# Substitutions in a minibinder against an Xaa-Pro dipeptidyl-peptidase-like domain

An arginine on a strand of the target, an Xaa-Pro dipeptidyl-peptidase-like domain-containing protein, distinguished the site: it both packed against a 63-residue minibinder and paired with it backbone to backbone. All structures and outcomes here were computed rather than measured, with each change in binding reflecting how a structure prediction model rated that mutant's interface.

Target sequence: MHGQRNEVCRQGDERGRRGGYYDGMSNPLFPTESSALTLDGRVGPLDVAVDLPEPDVAVQPVTAIVCHPLSTEGGSMHNKVVTMAARALRELGITVVRFNFRSVGNSAGAFDHGEGEQDDLRAVAAWVRSQRPGDTLWLAGFSFGAYVSLRAAGSLEPQVLISIAPPAGRWDFSDMQPPAQWLVVQGDADEIVDPQAVYDWLETLEQQPELVRMPDTSHFFHRKLIDLRGAIQHGVRRWLPAAV

Starting binder sequence: MSESELSREEFNRLFDKAKAEKRSGFFRDSRGRRVFIMFYRDASGDPEVEYYFVDDDDDDDDF

Modelled complex:
């Protein structure tokens, strides 16, 4: 495994890969086709899926990472809210990365109550930034995924953050630093996250998000996924770097 | 009245409703057309509003 680094030092490789090395595998190159792959995370491999922009739309210099909810809420990168958020962004010309948090699917490790999951997101973001230095980073998350991405936003500094049904009143948001370009989408009939707790929490913030409230909409957006797609697209369109 | 625009009267009605309810989101005009209204702040921090007709193709209620 030498790559490289040697004589001492070959590697040389100032790009943060030490190609050929002592203790781990290099993470893969960013794929040129929509595909599944594995990344090294803090506690072991993470399942990752890359969804390239929708064909025939203008490609944006943006990669977004979308975070899934708890397993008890149907949580994986295949969750329908997660995949609809990914579709909404792909249709705007954005490259989307989904991944499984530790302990989900083939991702290693154990559930860490929102702390280690931030490290999983940081590992994915570091890979994205190393492979696509010309893109800005967006983050999105649903429910628990909204909590994790909000908590990690201060260190990751995404240009845009999308929070879908953020679980106010259930998780501690006191250490969050969202970006100025922040969208919240909340269903008024959410039976898991109290909508009023979300609205009350947002009212306490000095820097408030743009808020879309969806009438008659439950936590999992049952029969409202097409409307969720529209809410995301119309909510973020003006923040796209290239005019569409 | 065009399919691509609200009349001034309908816009005022929907805008007033959205403002009173303090929300962006989905509304219906008097003809039953679905309209998305988005309140936001522009780059200078000034309040703005836009609207969009929602695609009437509802063959995909859920997927």
């Amino acid at each position: 495994m030498h790559g490289q680094r040697n004589e001492v030092c070959r590697q040389g490789d100032e790009r943060g890969r030490r190609g050929g090395y002592y203790d781990g595998m290099s993470n893969p190159l960013f794929p040129t086709e929509s595909s599944a792959l594995t990344l090294d995370g803090r506690v072991g491999p993470l399942d990752v899926a890359v969804d390239l922009p929708e064909p025939d739309v203008a490609v944006q210099p943006v990669t977004a990472i979308v975070c899934h909810p708890l397993s008890t809420e149907g949580g994986s990168m295949h969750n329908k809210v997660v995949t609809m958020a990914a579709r909404a962004l792909r249709e705007l010309g954005i490259t989307v990365v989904r991944f499984n948090f530790r302990s989900v699917g083939n991702s290693a490790g154990a559930f860490d109550h929102g702390e280690g999951e931030q490290d999983d997101l940081r590992a994915v973001a570091a890979w994205v930034r190393s492979q696509r230095p010309g893109d800005t980073l967006w983050l999105a998350g649903f429910s628990f995924g909204a909590y994790v991405s909000l908590r990690a936003a201060g260190s990751l500094e995404p240009q845009v953050l999308i929070s879908i049904a953020p679980p106010a009143g259930r998780w501690d948001f006191s250490d969050m630093q969202p970006p100025a370009q922040w969208l919240v989408v909340q269903g008024d009939a959410d039976e898991i996250v109290d909508p009023q707790a979300v609205y009350d929490w947002l009212e306490t913030l000095e820097q408030q998000p743009e808020l879309v409230r969806m009438p008659d909409t439950s936590h999992f957006f049952h029969r409202k996924l097409i409307d969720l797609r529209g809410a995301i697209q119309h909510g973020v369109r003006r923040w796209l770097p290239a005019a569409v | 009245m065009s399919e691509s625009e609200l009349s001034r009267e309908e816009f005022n009605r929907l805008f007033d409703k959205a403002k009173a309810e303090k929300r962006s989101g989905f509304f219906r005009d008097s003809r039953g057309r679905r309209v998305f209204i988005m309140f936001y702040r522009d780059a200078s921090g000034d309040p703005e509003v836009e609207y969009y007709f929602v695609d009437d193709d509802d063959d995909d209620d859920d997927f």

In the starting design, which served as the first lead, binder Ser24 made the backbone hydrogen bond to this arginine, Arg213. Binder Phe26 and Phe36 lay across the target's strand and a neighbouring helix, while an acidic tail reached toward target Arg223 and Lys224.

## 1. Phe36Tyr

Phe36Tyr was predicted to weaken binding. Phe36, on the binder's second strand, had rested against target Val212, Ala231 and His234, and the mutant could not be placed reliably. The added hydroxyl may have been poorly suited to this largely nonpolar patch.

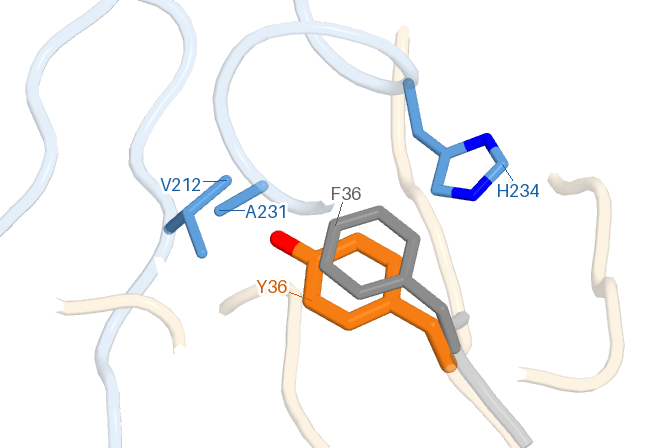
Phe36Tyr laid onto the earlier pose, with the old side chain gray, the new one orange, and target Val212, Ala231 and His234 blue. In every panel, a dashed line is a polar contact in that particular model; only those that persist from model to model count as bonds in the text.

## 2. Tyr40Arg and Asp62Asn

Computed binding held steady with Tyr40Arg and Asp62Asn. On the second strand, Tyr40 had leaned on target Arg238. The arginine added a salt bridge to target Glu210 and hydrogen bonds to the backbone of His234 and Gly235, but brought its positive charge near Arg238. In the tail, Asn62 lost the aspartate's bonds to target Arg223 and Lys224. Gains and losses may have cancelled, and neither substitution was kept.

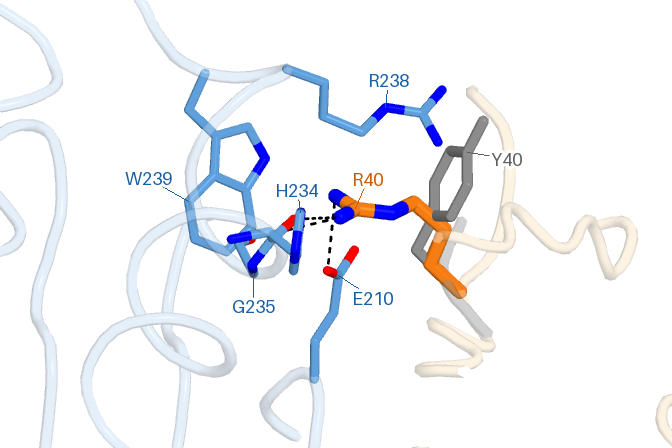
Tyr40Arg with target Glu210, His234, Gly235 and Arg238.

## 3. Asp59Glu

Asp59Glu left predicted affinity about the same and was not adopted. This tail aspartate had no persistent partner, and the longer glutamate only grazed target Ile226, so both charge and contacts were largely as before.

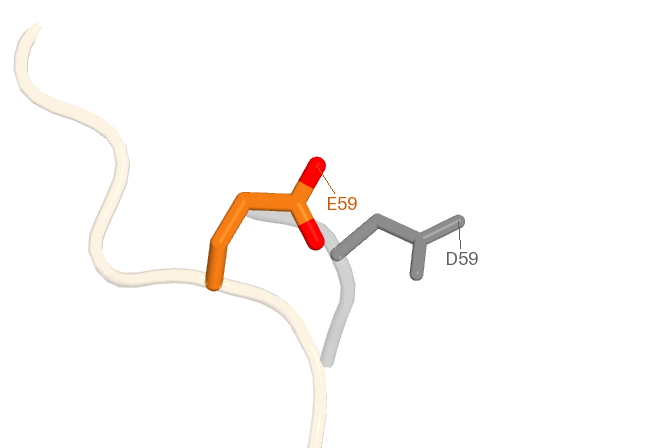
Asp59Glu, with no target residue near enough to be drawn.

## 4. Phe26Val

The Phe26Val mutant was expected to be a weaker binder. From the first strand, Phe26 had packed against target Met214 and Asp227; with valine, the binding geometry became uncertain. A short, branched side chain probably could not cover the surface that the ring had reached.

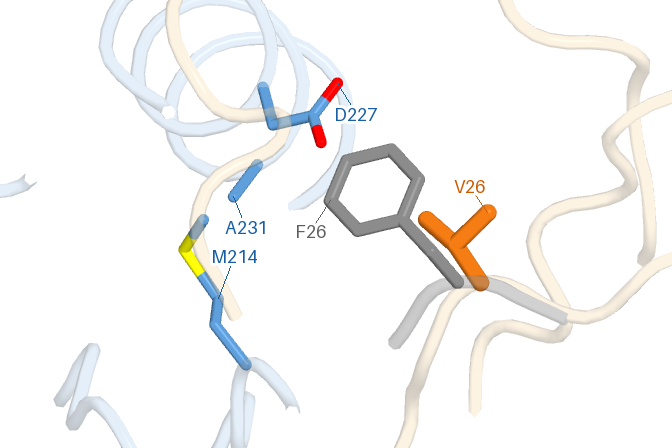
Phe26Val laid onto the earlier pose, beside target Met214, Asp227 and Ala231.

## 5. Asp62Glu

Predicted binding was essentially unchanged by Asp62Glu, and the current lead stayed. Asp62 had touched target Arg223 and hydrogen-bonded to the backbone there and at Lys224, whereas glutamate found no lasting contact. Those tail interactions apparently contributed little.

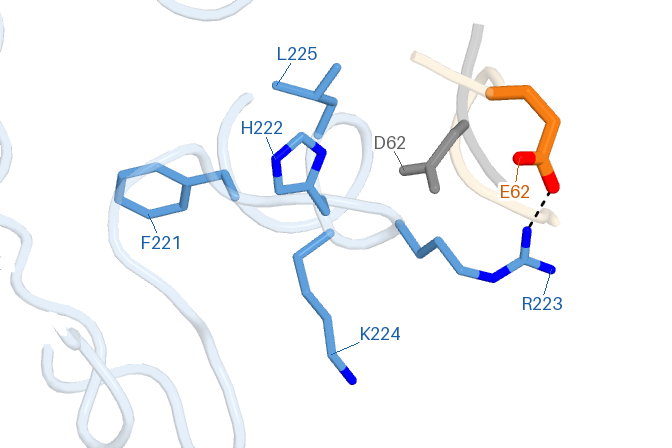
Asp62Glu with the target segment from Phe221 to Leu225.

## 6. Ser24Trp

With Ser24Trp, computed binding went down. Ser24, on the first strand, had sat against target Val212 while pairing with the backbone of Arg213. No dependable arrangement emerged for the mutant, plausibly because a bulky indole could not fit where the two backbones came so close.

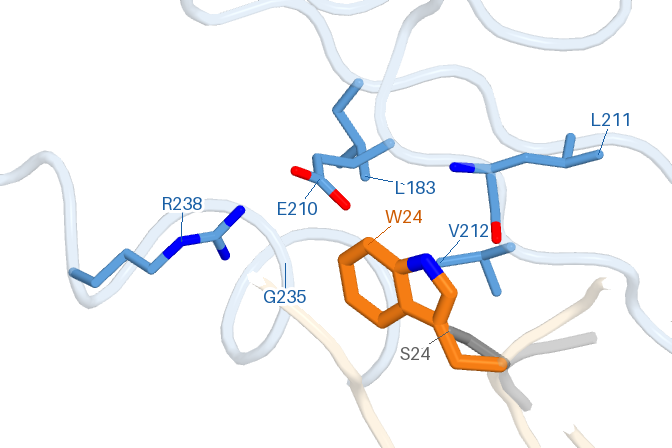
Ser24Trp among target residues including Glu210, Leu211, Val212 and Arg238.

## 7. Tyr52Phe

Tyr52Phe made no appreciable difference to predicted affinity and was set aside. Either ring, projecting from the third strand, lay against target His234, suggesting that the hydroxyl was dispensable. Binder Asp62 also picked up a contact with target His222, without evident benefit.

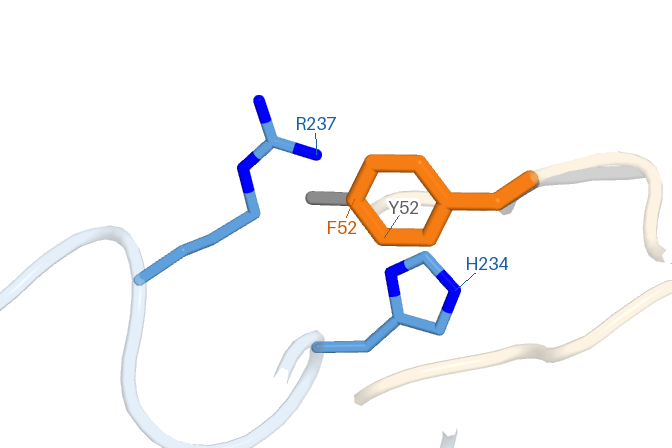
Tyr52Phe with target His234 and Arg237.

## 8. Ser24Trp and Phe26Asn

Together, Ser24Trp and Phe26Asn were predicted to diminish binding. The original residues had engaged target Val212, Arg213, Met214 and Asp227, but the mutant's placement was too uncertain to assign contacts. Because the tryptophan had been unfavorable alone, the effect of exchanging the ring for a small polar amide could not be separated.

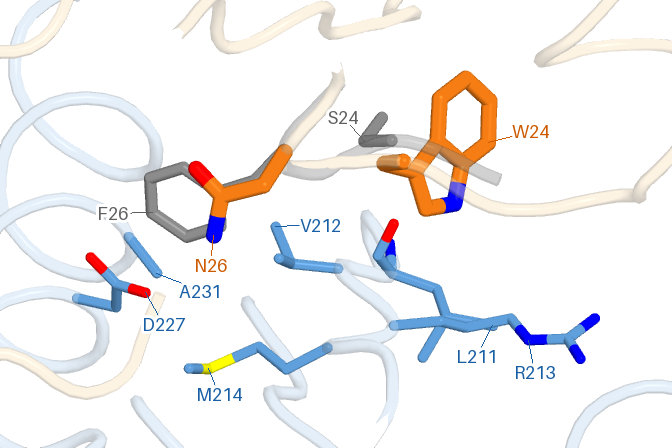
Ser24Trp and Phe26Asn laid onto the earlier pose, near target Val212, Arg213, Met214 and Asp227.

## 9. Arg23Ala

Predicted affinity rose sharply with Arg23Ala, and this mutant became the current lead. In the loop before the first strand, Arg23 had lain against target Arg213 and Pro215; alanine nestled against Leu211 and Arg213. Removing a long, positive side chain from beside a target arginine may have eased repulsion and crowding. The gain came although binder Met38 lost contact with target Glu210.

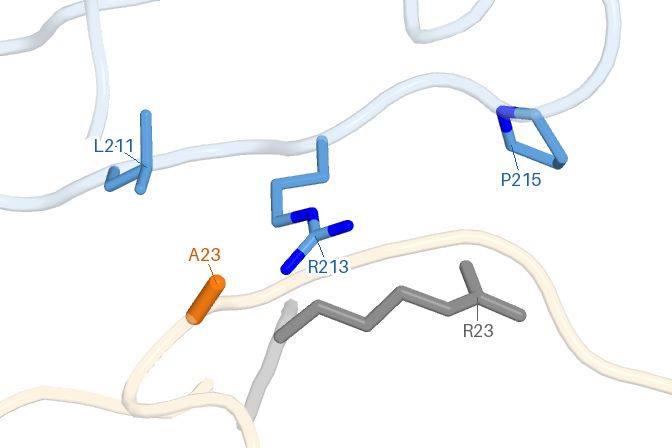
Arg23Ala with target Leu211, Arg213 and Pro215.

## 10. Asp59Glu and Phe63Asp

Asp59Glu with Phe63Asp left computed binding level with the current lead, and the pair was not retained. In that lead, Asp59 hydrogen-bonded to the target backbone from Lys224 to Ile226, and Phe63 met target Met84, Arg87 and Ile226. Glu59 held no stable contact and Asp63 merely brushed target Lys80, while binder Phe26 gained target Ala231. The tail's modelled contacts again seemed expendable.

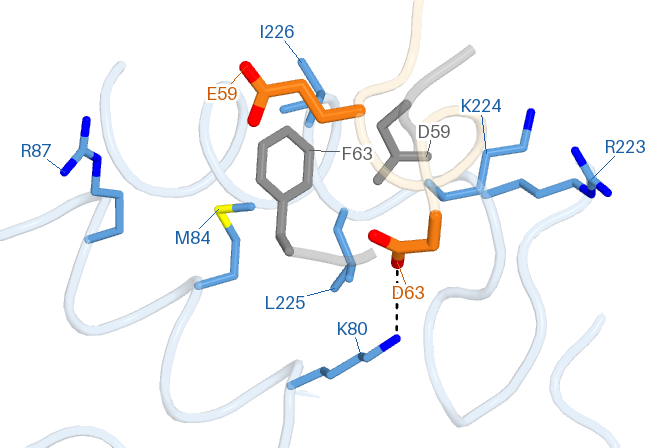
Asp59Glu and Phe63Asp with target Lys80, Met84, Arg87 and Arg223 through Ile226.

## 11. Ala23Gly and Ser24Val

The combination of Ala23Gly and Ser24Val was predicted to weaken binding greatly. Ala23 had packed against target Leu211 and Arg213, and Ser24 had paired with the backbone of both. The mutant had no trustworthy docked position. Glycine may have loosened the loop, or valine crowded the strand pairing, but neither was tested alone.

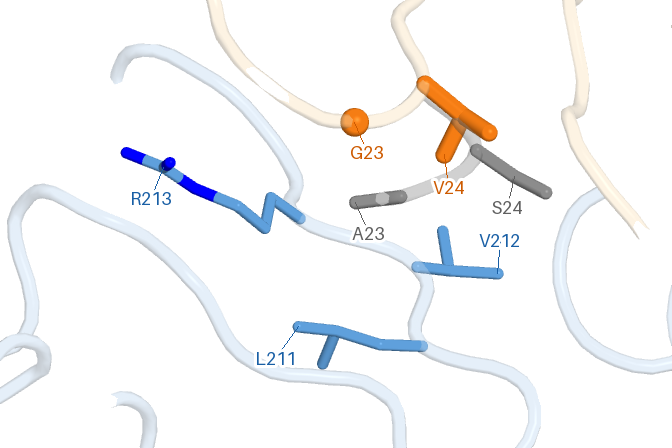
Ala23Gly and Ser24Val with target Leu211, Val212 and Arg213.

## 12. Phe36Thr and Phe39Trp

Computed binding went down steeply with Phe36Thr and Phe39Trp, both on the second strand. Phe36 had covered target Val212, Ala231 and His234, whereas Phe39 scarcely reached Glu210. The mutant complex could not be modelled with confidence. Loss of the ring at position 36 was a plausible cause, although the larger tryptophan could also have contributed.

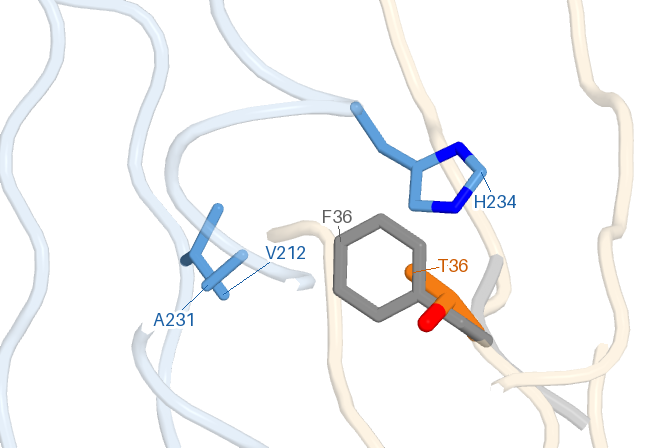
Phe36Thr with target Val212, Ala231 and His234.

## 13. Phe26Tyr and Phe36Tyr

Predicted affinity fell when Phe26Tyr and Phe36Tyr were combined. Tyr36 kept the phenylalanine's partners, while Tyr26 gave up target Met214 and hydrogen-bonded to the backbone of Asp227 and Ala231. The binder shifted, losing contacts with target Gly235 and Met84 and gaining one with Arg223. The new hydrogen bonds apparently did not repay the cost of placing hydroxyls in a nonpolar patch, though Phe36Tyr had already been unfavorable by itself.

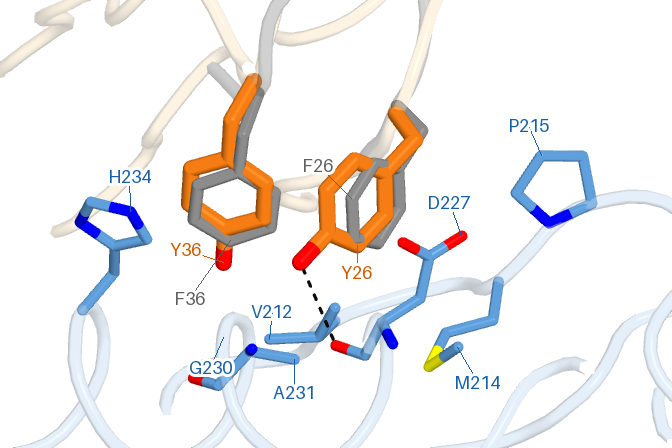
Phe26Tyr and Phe36Tyr with target Val212, Met214, Asp227, Ala231 and His234.

## 14. Phe39Leu

Phe39Leu was predicted to boost binding and was carried into the current lead. Both side chains made only glancing contact with target Glu210, so the local contacts did not explain the gain. In the tail, binder Asp60 acquired hydrogen bonds to the backbone of target Lys224 and Leu225, hinting at an indirect effect.

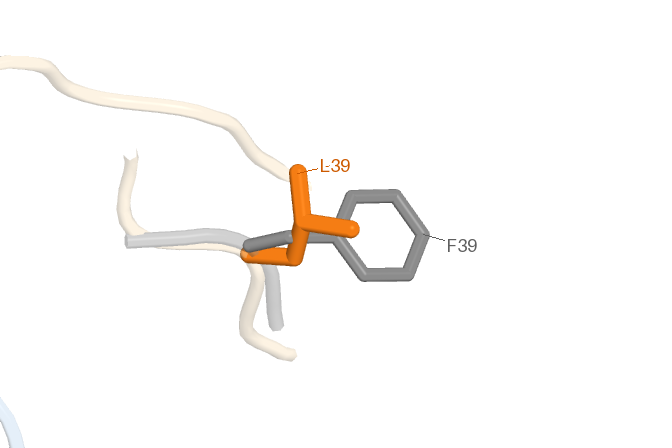
Phe39Leu, with no target residue close enough to be shown.

## 15. Lys22Tyr and Phe63Ile

The mutant bearing Lys22Tyr and Phe63Ile was expected to be a much weaker binder. Loop residue Lys22 had formed a salt bridge with target Glu203, whereas tyrosine just skimmed Leu211. At the tail's end, packing against target Lys80 and Leu225 gave way to faint contacts with Arg87 and Ile226. Either the lost charge pair or the reduced packing could have been responsible.

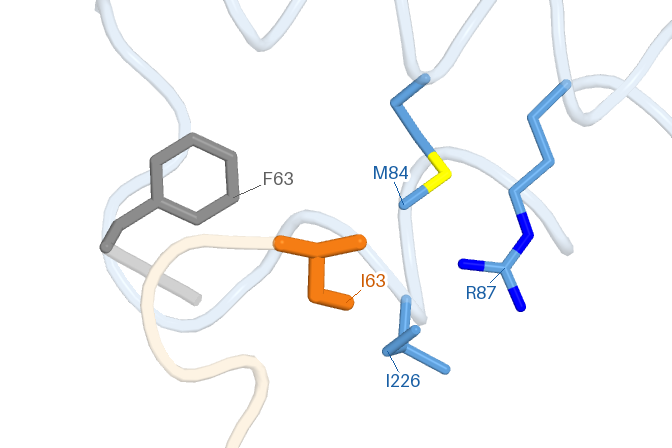
Phe63Ile, with the old binder laid onto the new pose, near target Met84, Arg87 and Ile226.

## 16. Met38Leu and Phe63Asp

Computed binding went up with Met38Leu and Phe63Asp, and both entered the current lead. On the second strand, Met38 had touched target Gly235, while leucine packed against His234. Asp63 exchanged the ring's contacts with target Lys80 and Leu225 for a salt bridge to Lys80. Either the packing or the charge pairing may have helped; Phe63Asp had earlier been part of a neutral pair, and neither substitution was isolated.

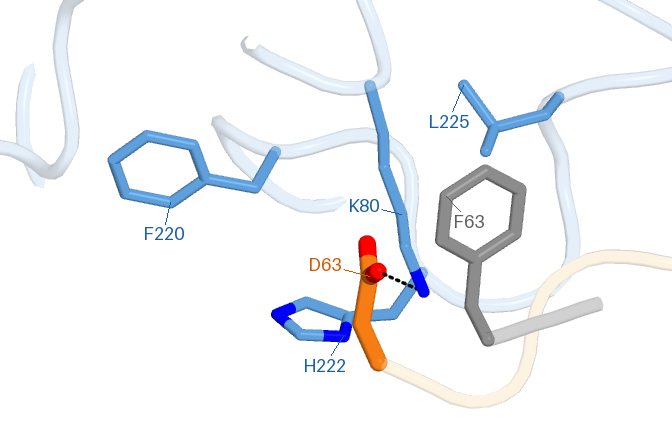
Phe63Asp with target Lys80, Phe220, His222 and Leu225.

## 17. Gly25Glu and Phe26Thr

Gly25Glu and Phe26Thr, on the first strand, were predicted to diminish binding severely. Gly25 had hardly touched target Arg213, and glutamate reached Pro215. Thr26 paired with the backbone of target Arg213 and kept Met214 and Asp227, but lost the ring's contacts with Pro215 and Ala231. The binder moved, and its Arg41 lost a backbone hydrogen bond to target Glu210, suggesting that the pair had unseated the sheet.

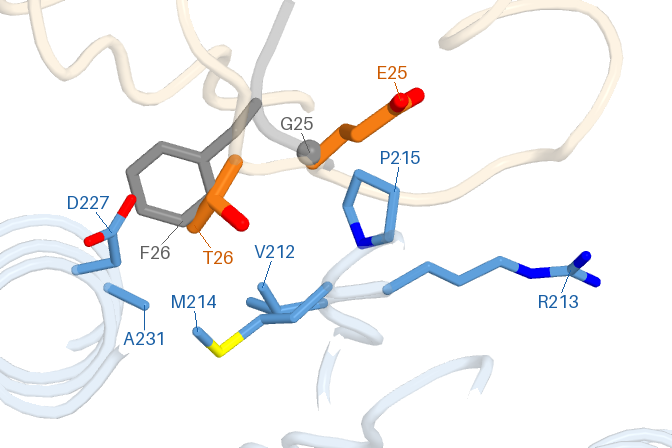
Gly25Glu and Phe26Thr with target Arg213, Met214, Pro215, Asp227 and Ala231.

## 18. Val54Asn

With Val54Asn, predicted affinity fell. This loop valine had made marginal contact with target Asp227, and asparagine made none consistently. So small a local change explained little, but the backbone bond from binder Arg41 to target Glu210 also disappeared, perhaps because the polar residue disturbed the binder's own packing.

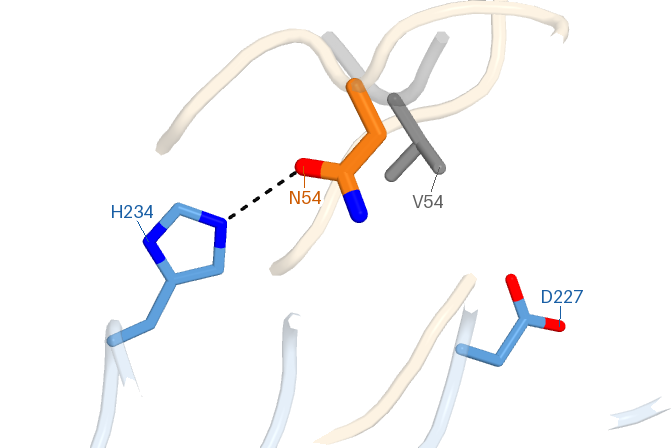
Val54Asn with target Asp227 and His234.

## Final design

The best design was mutant 16, which carried Arg23Ala, Met38Leu, Phe39Leu and Phe63Asp. It was expected to be a far stronger binder than the starting design, and its interface was modelled with confidence.

Final binder sequence: MSESELSREEFNRLFDKAKAEKASGFFRDSRGRRVFILLYRDASGDPEVEYYFVDDDDDDDDD

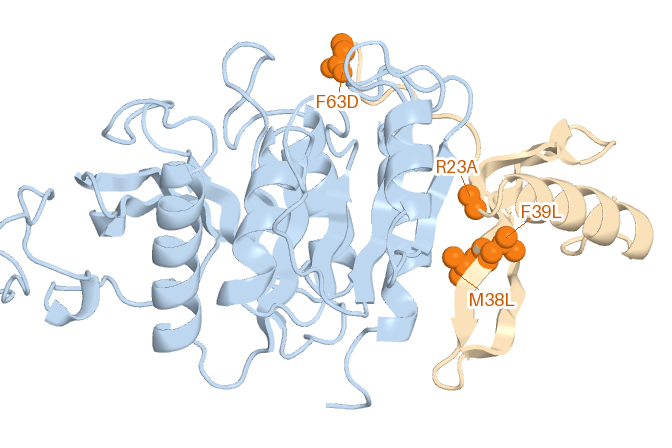
The final complex, with the target pale blue, the binder pale orange and the side chains that differ from the start as orange spheres.

## What the target wants from a binder

The predictions favored a binder strand paired with the backbone of target Leu211 and Arg213, with small residues beside it: alanine at binder position 23 and serine at 24. They also favored two phenylalanines, Phe26 over target Met214, Pro215, Asp227 and Ala231, and Phe36 over Val212, Ala231 and His234. Every mutant that replaced either ring, even with tyrosine, had weaker predicted binding.

Around this core, the favored design set Leu38 and an aromatic residue at 52 against target His234, and Tyr40 against target Arg238. Leucine was preferred to phenylalanine at binder position 39. Binder Arg34 and Asp63 formed salt bridges with target Asp227 and Lys80, respectively, and the backbone of binder Arg41 bonded to target Glu210.

The predictions argued against arginine at binder position 23, bulk at 24, smaller or more polar residues at 26 and 36, asparagine at 54, and Lys22Tyr combined with Phe63Ile. The acidic tail tolerated several substitutions, so its individual contacts appeared to matter less than the strand pairing and the two rings.